# A helical minibinder against adenosylcobinamide kinase

We begin with an 84-residue minibinder that rests its second and third helices against adenosylcobinamide kinase from Clostridia.

The target sequence is: MEDCETLTFITGGAYQGKLRYALSIYAPHPVAVIEGDAIPEKWFSLSQDPQGVSDIGTIRLLSSEGKHGECEADGNAFDTVIVNHVERIVGTIRTLSMTPEESLENLLANFKRSNRVRRLIFIADEVGSGVVPLGEEARRDRDDAGRLAVACASKASRVVHVLAGVPLIIK

The starting design is: SESLDAAFARANELIAQLSDPEQREDYGDIVDVLERMARTADPEQREGIRANVRQEISFVRKDIRRARRRRRGDDDDDDDDDDQ

Structure prediction before any mutation:
Amino acid sequence: MEDCETLTFITGGAYQGKLRYALSIYAPHPVAVIEGDAIPEKWFSLSQDPQGVSDIGTIRLLSSEGKHGECEADGNAFDTVIVNHVERIVGTIRTLSMTPEESLENLLANFKRSNRVRRLIFIADEVGSGVVPLGEEARRDRDDAGRLAVACASKASRVVHVLAGVPLIIK
Amino acid sequence: SESLDAAFARANELIAQLSDPEQREDYGDIVDVLERMARTADPEQREGIRANVRQEISFVRKDIRRARRRRRGDDDDDDDDDDQ
């Protein structure tokens, strides 16, 4: 297998155009878009191979070629995956009693072995410094989102901050 | 069958009904990409784009229903059985 898999981490505040930027780079090339909170718990475990990203609910296959069925029939055969709102996995992380670093490592390993994924793009809303959330779980989730962002930036070969629709390549 | 332009108009109309501005932005970004693809698409490609737009309409309708249940105070753990 060719070792072409890359991780790009795109971060910035809400409404700054992060998803639009990612789509401008990768579409109209076939791309799968997945919401972070739609990723099943089994994707954070190395005990069983996922059957492929098509197992993830609410998957969007964006292609001008009308190849929804071909991607499904080929079983996991698409090479570019965008995970929108990746920070939202913190709820699943809490349920599994995992650290953000541990969960990211397992998630990346599962994407690598799900065959033919060559480009991963994680998009995260920047953790704000606003009013402290009420409740212990909300505070932990905010802290875990911050740790997850640091881990993503460390693992990524490219980091982009998007501000007002303008991408700034940091790494 | 519905024209692709009519499908885009319906999608944008439904997106405007979403109460969550982040959902409106995300759906809008996806529909905008599909509109851009459609400008240079041949007939086969337009059929694929139409399928994508119909899928987005289905997702937006589900999110509109979930938002309405949340405003009523209903349990927002919706089943997915209404995809018929």
């Amino acid at each position: 297998m060719e070792d072409c898999e890359t991780l790009t981490f795109i971060t910035g505040g809400a409404y700054q155009g992060k998803l639009r930027y990612a789509l401008s780079i990768y579409a109209p090339h076939p791309v799968a878009v997945i919401e972070g909170d739609a990723i099943p718990e089994k994707w954070f475990s190395l005990s069983q191979d996922p059957q492929g990203v098509s197992d993830i609910g609410t998957i969007r296959l964006l292609s001008s070629e009308g190849k929804h069925g071909e991607c499904e029939a080929d079983g996991n055969a698409f090479d570019t995956v965008i995970v929108n709102h990746v920070e939202r996995i913190v709820g699943t992380i809490r349920t599994l009693s995992m650290t953000p670093e541990e969960s990211l490592e397992n998630l990346l390993a599962n994407f690598k072995r799900s065959n033919r994924v060559r480009r991963l793009i994680f998009i995260a809303d920047e953790v704000g410094s606003g009013v402290v959330p009420l409740g212990e779980e909300a505070r932990r989730d905010r802290d875990d989102a911050g740790r997850l962002a640091v881990a993503c930036a460390s693992k990524a070969s490219r980091v982009v901050h998007v501000l007002a629709g303008v991408p700034l390549i940091i790494k | 069958s519905e024209s692709l332009d009519a499908a885009f108009a319906r999608a944008n109309e439904l997106i405007a009904q979403l109460s969550d501005p982040e959902q409106r932005e995300d759906y809008g970004d996806i529909v905008d990409v599909l509109e851009r693809m459609a400008r240079t698409a041949d007939p086969e490609q337009r059929e694929g784009i139409r399928a994508n737009v119909r899928q987005e309409i289905s997702f937006v309708r589900k999110d509109i229903r979930r938002a309405r249940r949340r405003r009523r105070g209903d349990d927002d753990d919706d089943d997915d059985d209404d995809d018929q």

Every structure and every effect on binding here is a computed estimate, not a measurement.

Helix 2 makes most of the contacts. At its beginning, binder residues P21, E22 and E25 gather around the target's Y15, and binder D26 hydrogen-bonds to target N84 and H85. Along its middle, the binder's D29 and D32 form salt bridges with target R20, while its I30 and V33 lie against target leucines. Farther on, binder M37 meets target A27, S63 and S64.

On helix 3, binder Q45 and N52 touch target S64 and H68, respectively. Binder E56 pairs with target R60, and binder F59 leans on that arginine and on target T58.

We compare each mutant with the parent sequence, meaning the best design up to that point.

## The middle of helix 2

Our first mutant carries two replacements, Y27D and I30D. On the matter of this pair, predicted binding suffers badly. In the parent sequence, binder Y27 only grazes target R60, but I30 nestles among target L19, R60 and L62. The mutant cannot be placed reliably on the target. A carboxylate is costly to bury between leucines, which makes I30D the natural suspect, although we cannot separate the two replacements. Neither is kept.

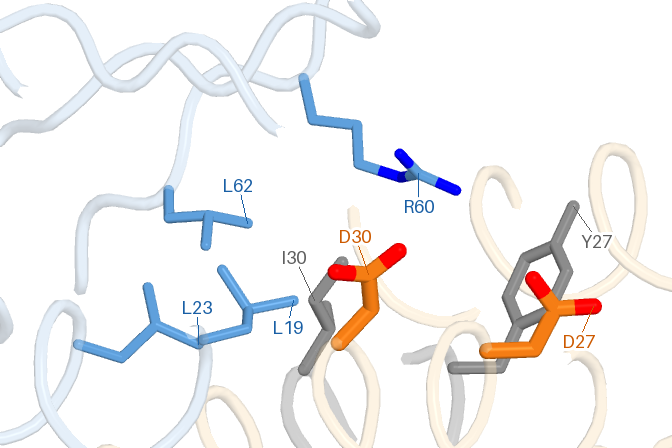
I30D and Y27D are overlaid on the parent's pose near target L19, L23, R60 and L62, with old side chains in gray, new ones in orange and target residues in blue. Throughout, dashed lines are the polar contacts of just the one model drawn; a bond that most other predictions lack is treated as absent in the text.

The short version for D29F: likely much worse binding. Binder D29 touches target L19 and R20, engaging both the charge and the backbone of the arginine. With phenylalanine there, no dependable arrangement emerges. One plausible reading is that a position so close to the target's backbone has no room for an aromatic ring. The parent sequence stands.

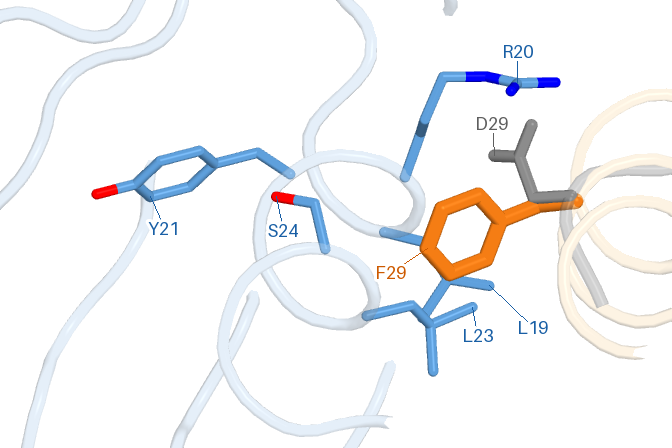
D29F is overlaid on the parent's pose beside target L19, R20, Y21, L23 and S24.

The mutant with D29N and I49R, modelled against the target, shows a large loss in affinity. Asparagine keeps roughly the shape of the aspartate facing target R20 but drops its charge. Binder I49, on helix 3, has no consistent target contact, so an arginine there might instead disturb the binder's own packing. With no trustworthy structure for the complex, we cannot say which replacement is responsible, and both are left behind.

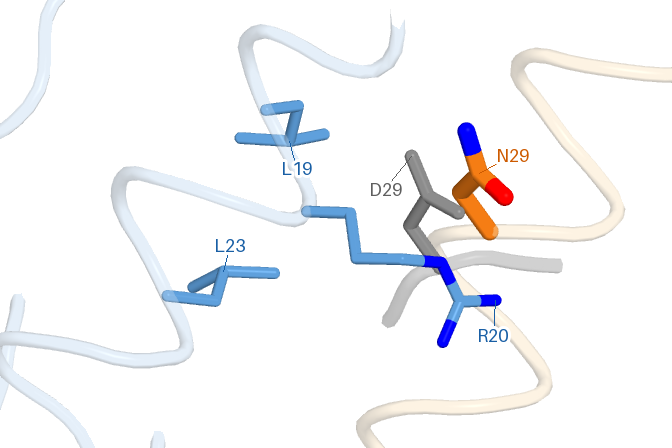
D29N is superimposed on the parent's pose next to target L19, R20 and L23.

## Along both contact helices

For the S58R mutant, the computed strength of binding persists. Neither the serine nor the arginine at this helix 3 position holds a steady contact with the target, so the added length and charge presumably have little to act on. We stay with serine.

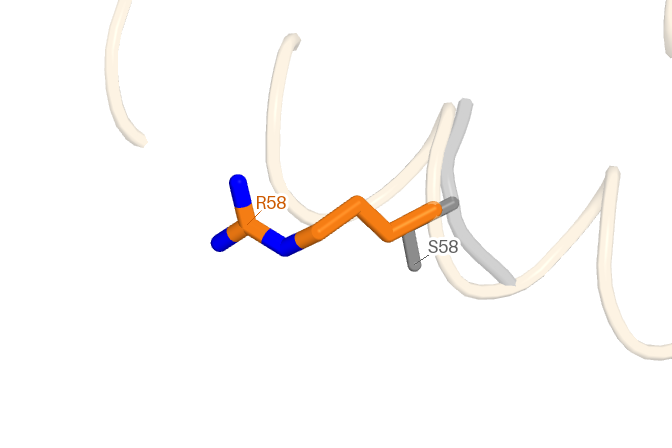
S58R is seen close up, with no target residue near enough to draw.

Model output for D26S with M37L: severely impaired binding to the target. In the parent sequence, binder D26 rests on target L19 and hydrogen-bonds to N84 and H85, while binder M37 lies against target A27, S63 and S64. The mutant's placement is uncertain. Serine may be too short to preserve those hydrogen bonds, and branched leucine may fit less easily than flexible methionine. Either could matter, and neither goes forward.

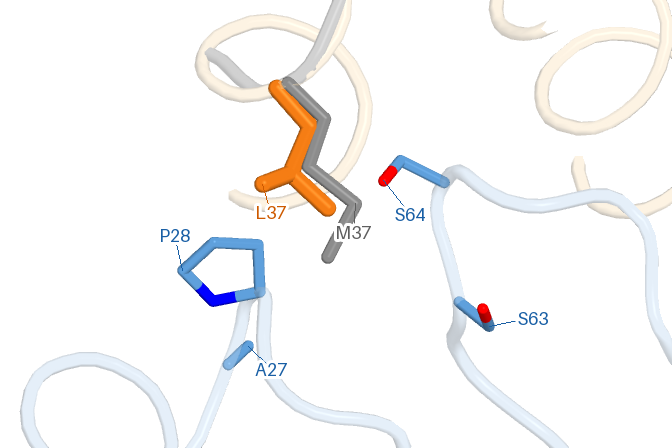
M37L is overlaid on the parent's pose among target A27, P28, S63 and S64.

As for D32E, the design is expected to bind about as well as before. Both aspartate and glutamate form a salt bridge with target R20, suggesting that this charge pair can accommodate an extra methylene group. The parent sequence keeps D32.

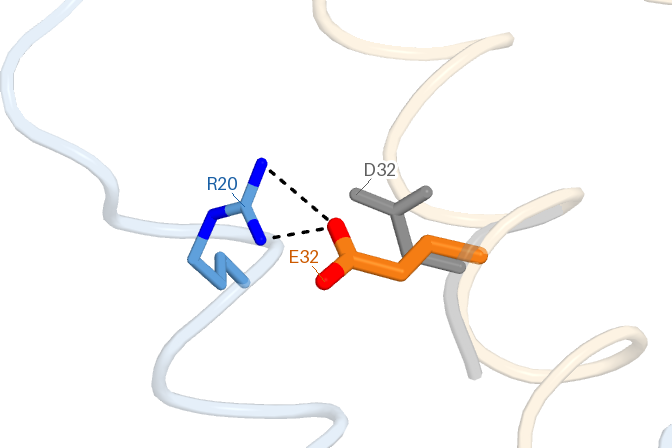
D32E is shown beside target R20.

On the matter of E25L with D29I, modelled binding suffers heavily. The original binder E25 lies against target Y15, and D29 against target L19 and R20. Making both hydrophobic leaves no convincing bound arrangement. Isoleucine branches close to the backbone and could crowd position 29, as we suspected of phenylalanine, but the leucine may contribute too. We set the pair aside.

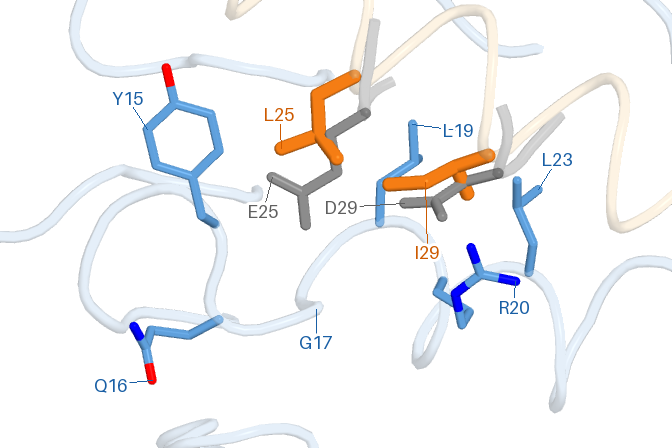
D29I and E25L are shown with target Y15, Q16, G17, L19, R20 and L23.

The short version for N52H with E56Q: binding is predicted to be far weaker. In the parent sequence, binder N52 touches target H68, and binder E56 lies along target R60 and forms a salt bridge with it. The mutant has no well-defined position on the target. Glutamine cannot supply that negative charge, and histidine puts a larger ring in place of a small amide, so either change could be at fault. Both are discarded.

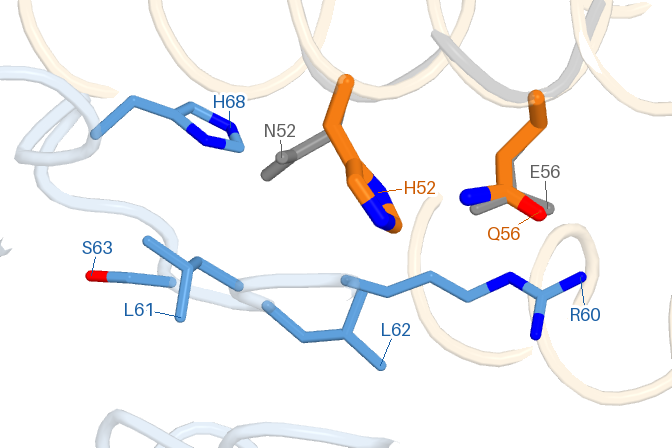
N52H and E56Q are superimposed on the parent's pose near target R60, L61, L62, S63 and H68.

## Around the target's L62 and the adjoining loop

The mutant with M37K and Q45N, set against the target, gives a predicted gain in affinity. Binder K37 retains methionine's contacts with target S63 and S64, reaches L62, and hydrogen-bonds to the backbone of A27. Lysine seems suited to this spot because it offers a flexible hydrocarbon stem tipped with a hydrogen-bond donor. Meanwhile, binder position 45 moves its contact from target S64 to E65.

Elsewhere, binder D29 loses touch with target L19, and binder D32 gives up its salt bridge to target R20. We cannot divide the net gain between the replacements, and both enter the new parent sequence.

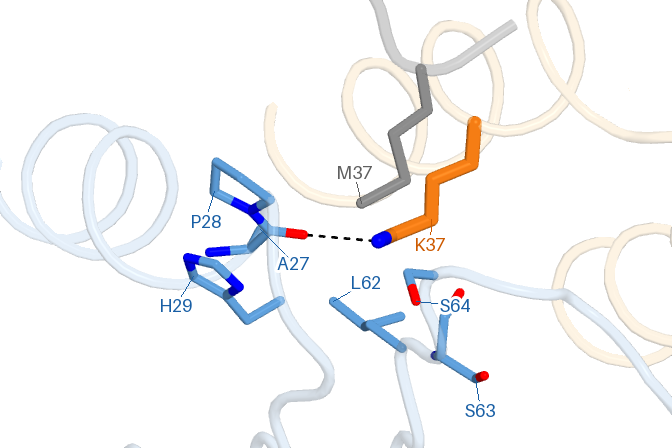
M37K is shown among target A27, P28, H29, L62, S63 and S64.

For the L34Y mutant, the expected strength of binding shrinks. Like leucine, the tyrosine sits against target L62, and it adds a hydrogen bond to the backbone of target L61. However, binder K37 comes away from target L62, binder E56 loses its packing against target R60, and binder D26 now lies near the similarly charged target E35. The larger ring appears to gain its hydrogen bond at the expense of the surrounding fit. We keep leucine.

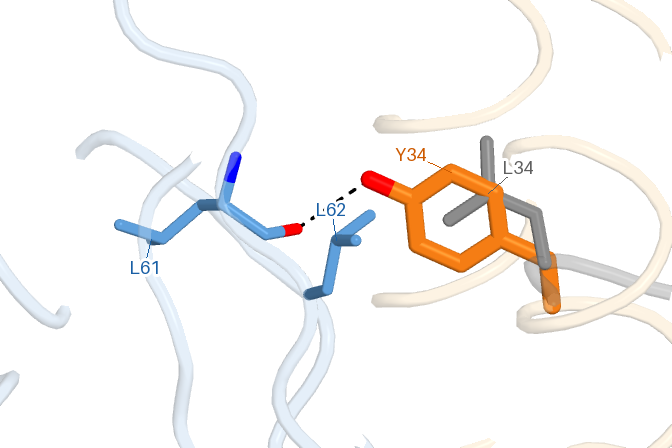
L34Y is shown next to target L61 and L62.

## Around the target's Y15 and R20

Model output for E25P with I49V: greatly impaired binding to the target. In the current parent sequence, binder E25 only brushes target Y15, G17 and R20, and binder I49 scarcely reaches target G66. Such light contacts hardly explain why the mutant has no reliable placement. Proline lacks a backbone amide hydrogen and may distort helix 2, though the valine's effect is not separated out. Neither replacement is retained.

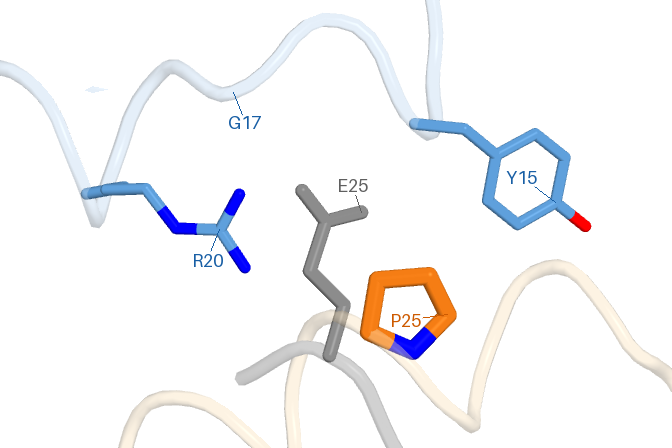
E25P is overlaid on the parent's pose near target Y15, G17 and R20.

As for D29A, the design ends up binding better in the prediction. Alanine still touches target R20 but gives up aspartate's salt bridge and its hydrogen bond to the backbone. In exchange, binder E25 and D32 both form salt bridges with that arginine.

A small side chain may let the target's R20 settle between the flanking acids. That would fit the poor predictions for mutants carrying the larger phenylalanine, asparagine or isoleucine here, although the latter two came with other replacements. A charge at position 29 is evidently dispensable in this background. D29A joins M37K and Q45N in the parent sequence.

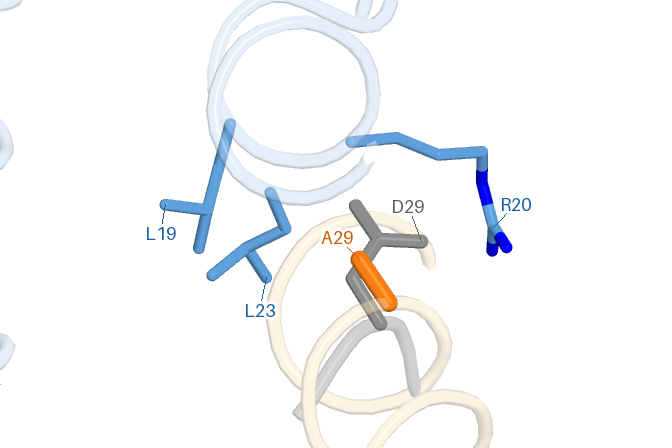
D29A is shown beside target L19, R20 and L23.

On the matter of E25P with D26T, computed binding suffers sharply. Binder E25 now touches target G17 and pairs with R20, while binder D26 still rests on target L19 and hydrogen-bonds to N84 and H85. The mutant yields no credible complex. Proline removes a charge and may bend the helix, and threonine may miss aspartate's hydrogen-bond partners. We cannot apportion the loss, and the parent sequence is unchanged.

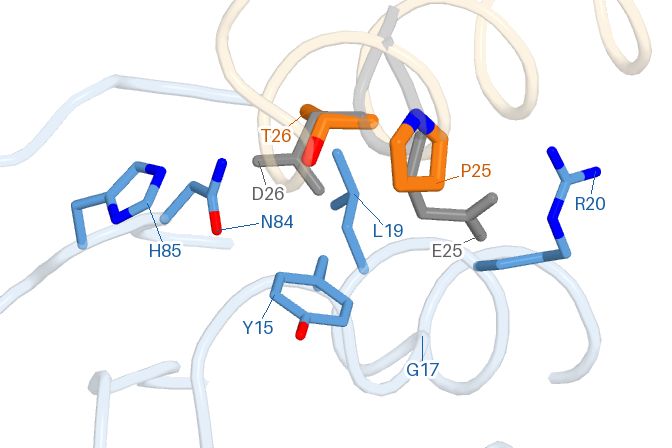
D26T and E25P are superimposed on the parent's pose with target Y15, G17, L19, R20, N84 and H85.

## Helix 3 against the target's strand

The short version for Q55F: likely worse binding, according to the model. Binder Q55 hydrogen-bonds to the backbone of target I59, whereas phenylalanine has no polar group to offer and only skims that residue. A new hydrogen bond between binder E22 and target H85 apparently does not compensate. Glutamine stays.

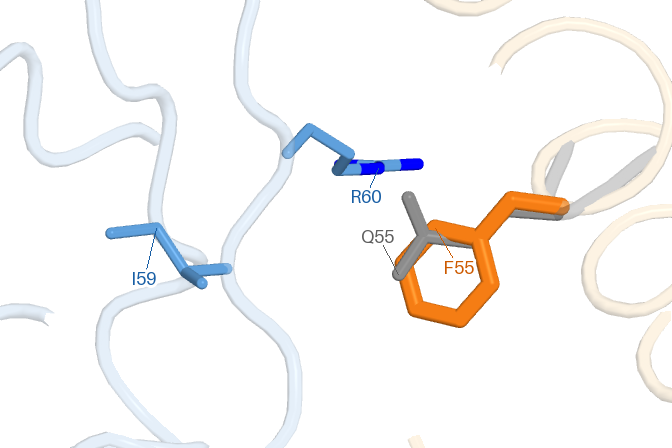
Q55F is shown near target I59 and R60.

## Outside the contact surface

The S1G mutant, modelled against the target, shows essentially no change in affinity. The binder's first residue sits in a loop and makes no lasting target contact as either serine or glycine. The replacement is not adopted.

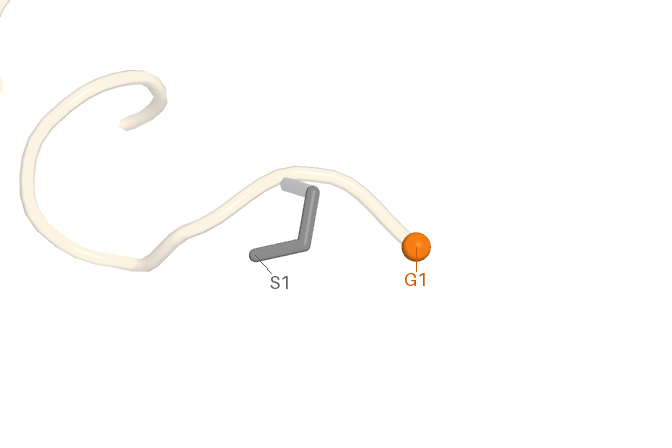
S1G is shown with the old binder overlaid on the new pose and no target residue close enough to draw.

For the Q84D mutant, the predicted strength of binding holds about level. Neither glutamine nor aspartate at the tip of the binder's acidic tail engages the target consistently, so another negative charge there probably matters little. We retain glutamine.

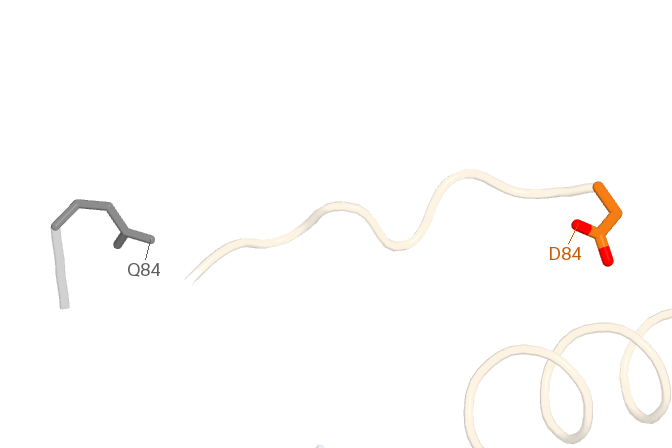
Q84D is shown with the old binder superimposed on the new pose and no target residue within drawing range.

## The interface as a whole

The best design overall carries D29A, M37K and Q45N. It is predicted to bind far better than the starting design, and its interface is modelled with confidence.

Its sequence is: SESLDAAFARANELIAQLSDPEQREDYGAIVDVLERKARTADPENREGIRANVRQEISFVRKDIRRARRRRRGDDDDDDDDDDQ

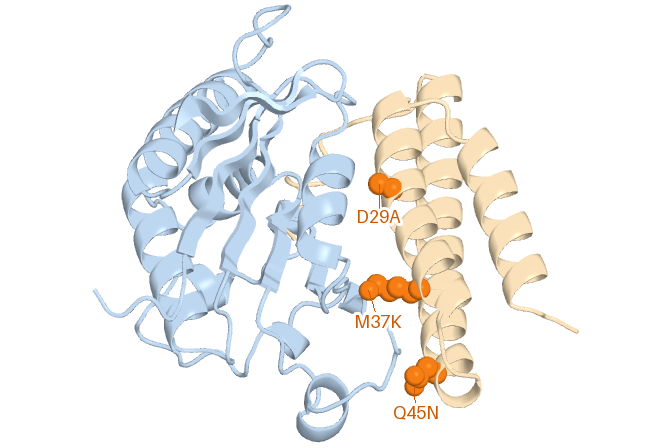
The whole final complex shows the target in pale blue and the binder in pale orange, with side chains that differ from the start as orange spheres.

So what does this target want from a binder? On helix 2, the predictions favor a small alanine at position 29, flanked by acids at 25 and 32 that pair with target R20. Either aspartate or glutamate appears to serve at 32. Binder D26 supplies hydrogen bonds to target N84 and H85, and binder P21 and E22 cover target Y15. The binder's aliphatic I30, V33 and L34 meet the target's L19, L23 and L62.

The predictions also favor polar side chains that reach the target's backbone. In the final model, binder K37, N45, N52 and Q55 bond to target A27, E65, L61 and I59, respectively, with the benefit of K37 and N45 seen only as a pair. The binder's acidic E56 and aromatic F59 hold target R60.

The clearest things to avoid, on these predictions, are aromatic rings at binder positions 29, 34 and 55. Paired replacements also caution, less directly, against proline at 25, a charge at 30 or 49, and removing the acids at 26 or 56. The replacements tried at positions 1, 58 and 84, which make no steady contact with the target, leave expected binding about where it was.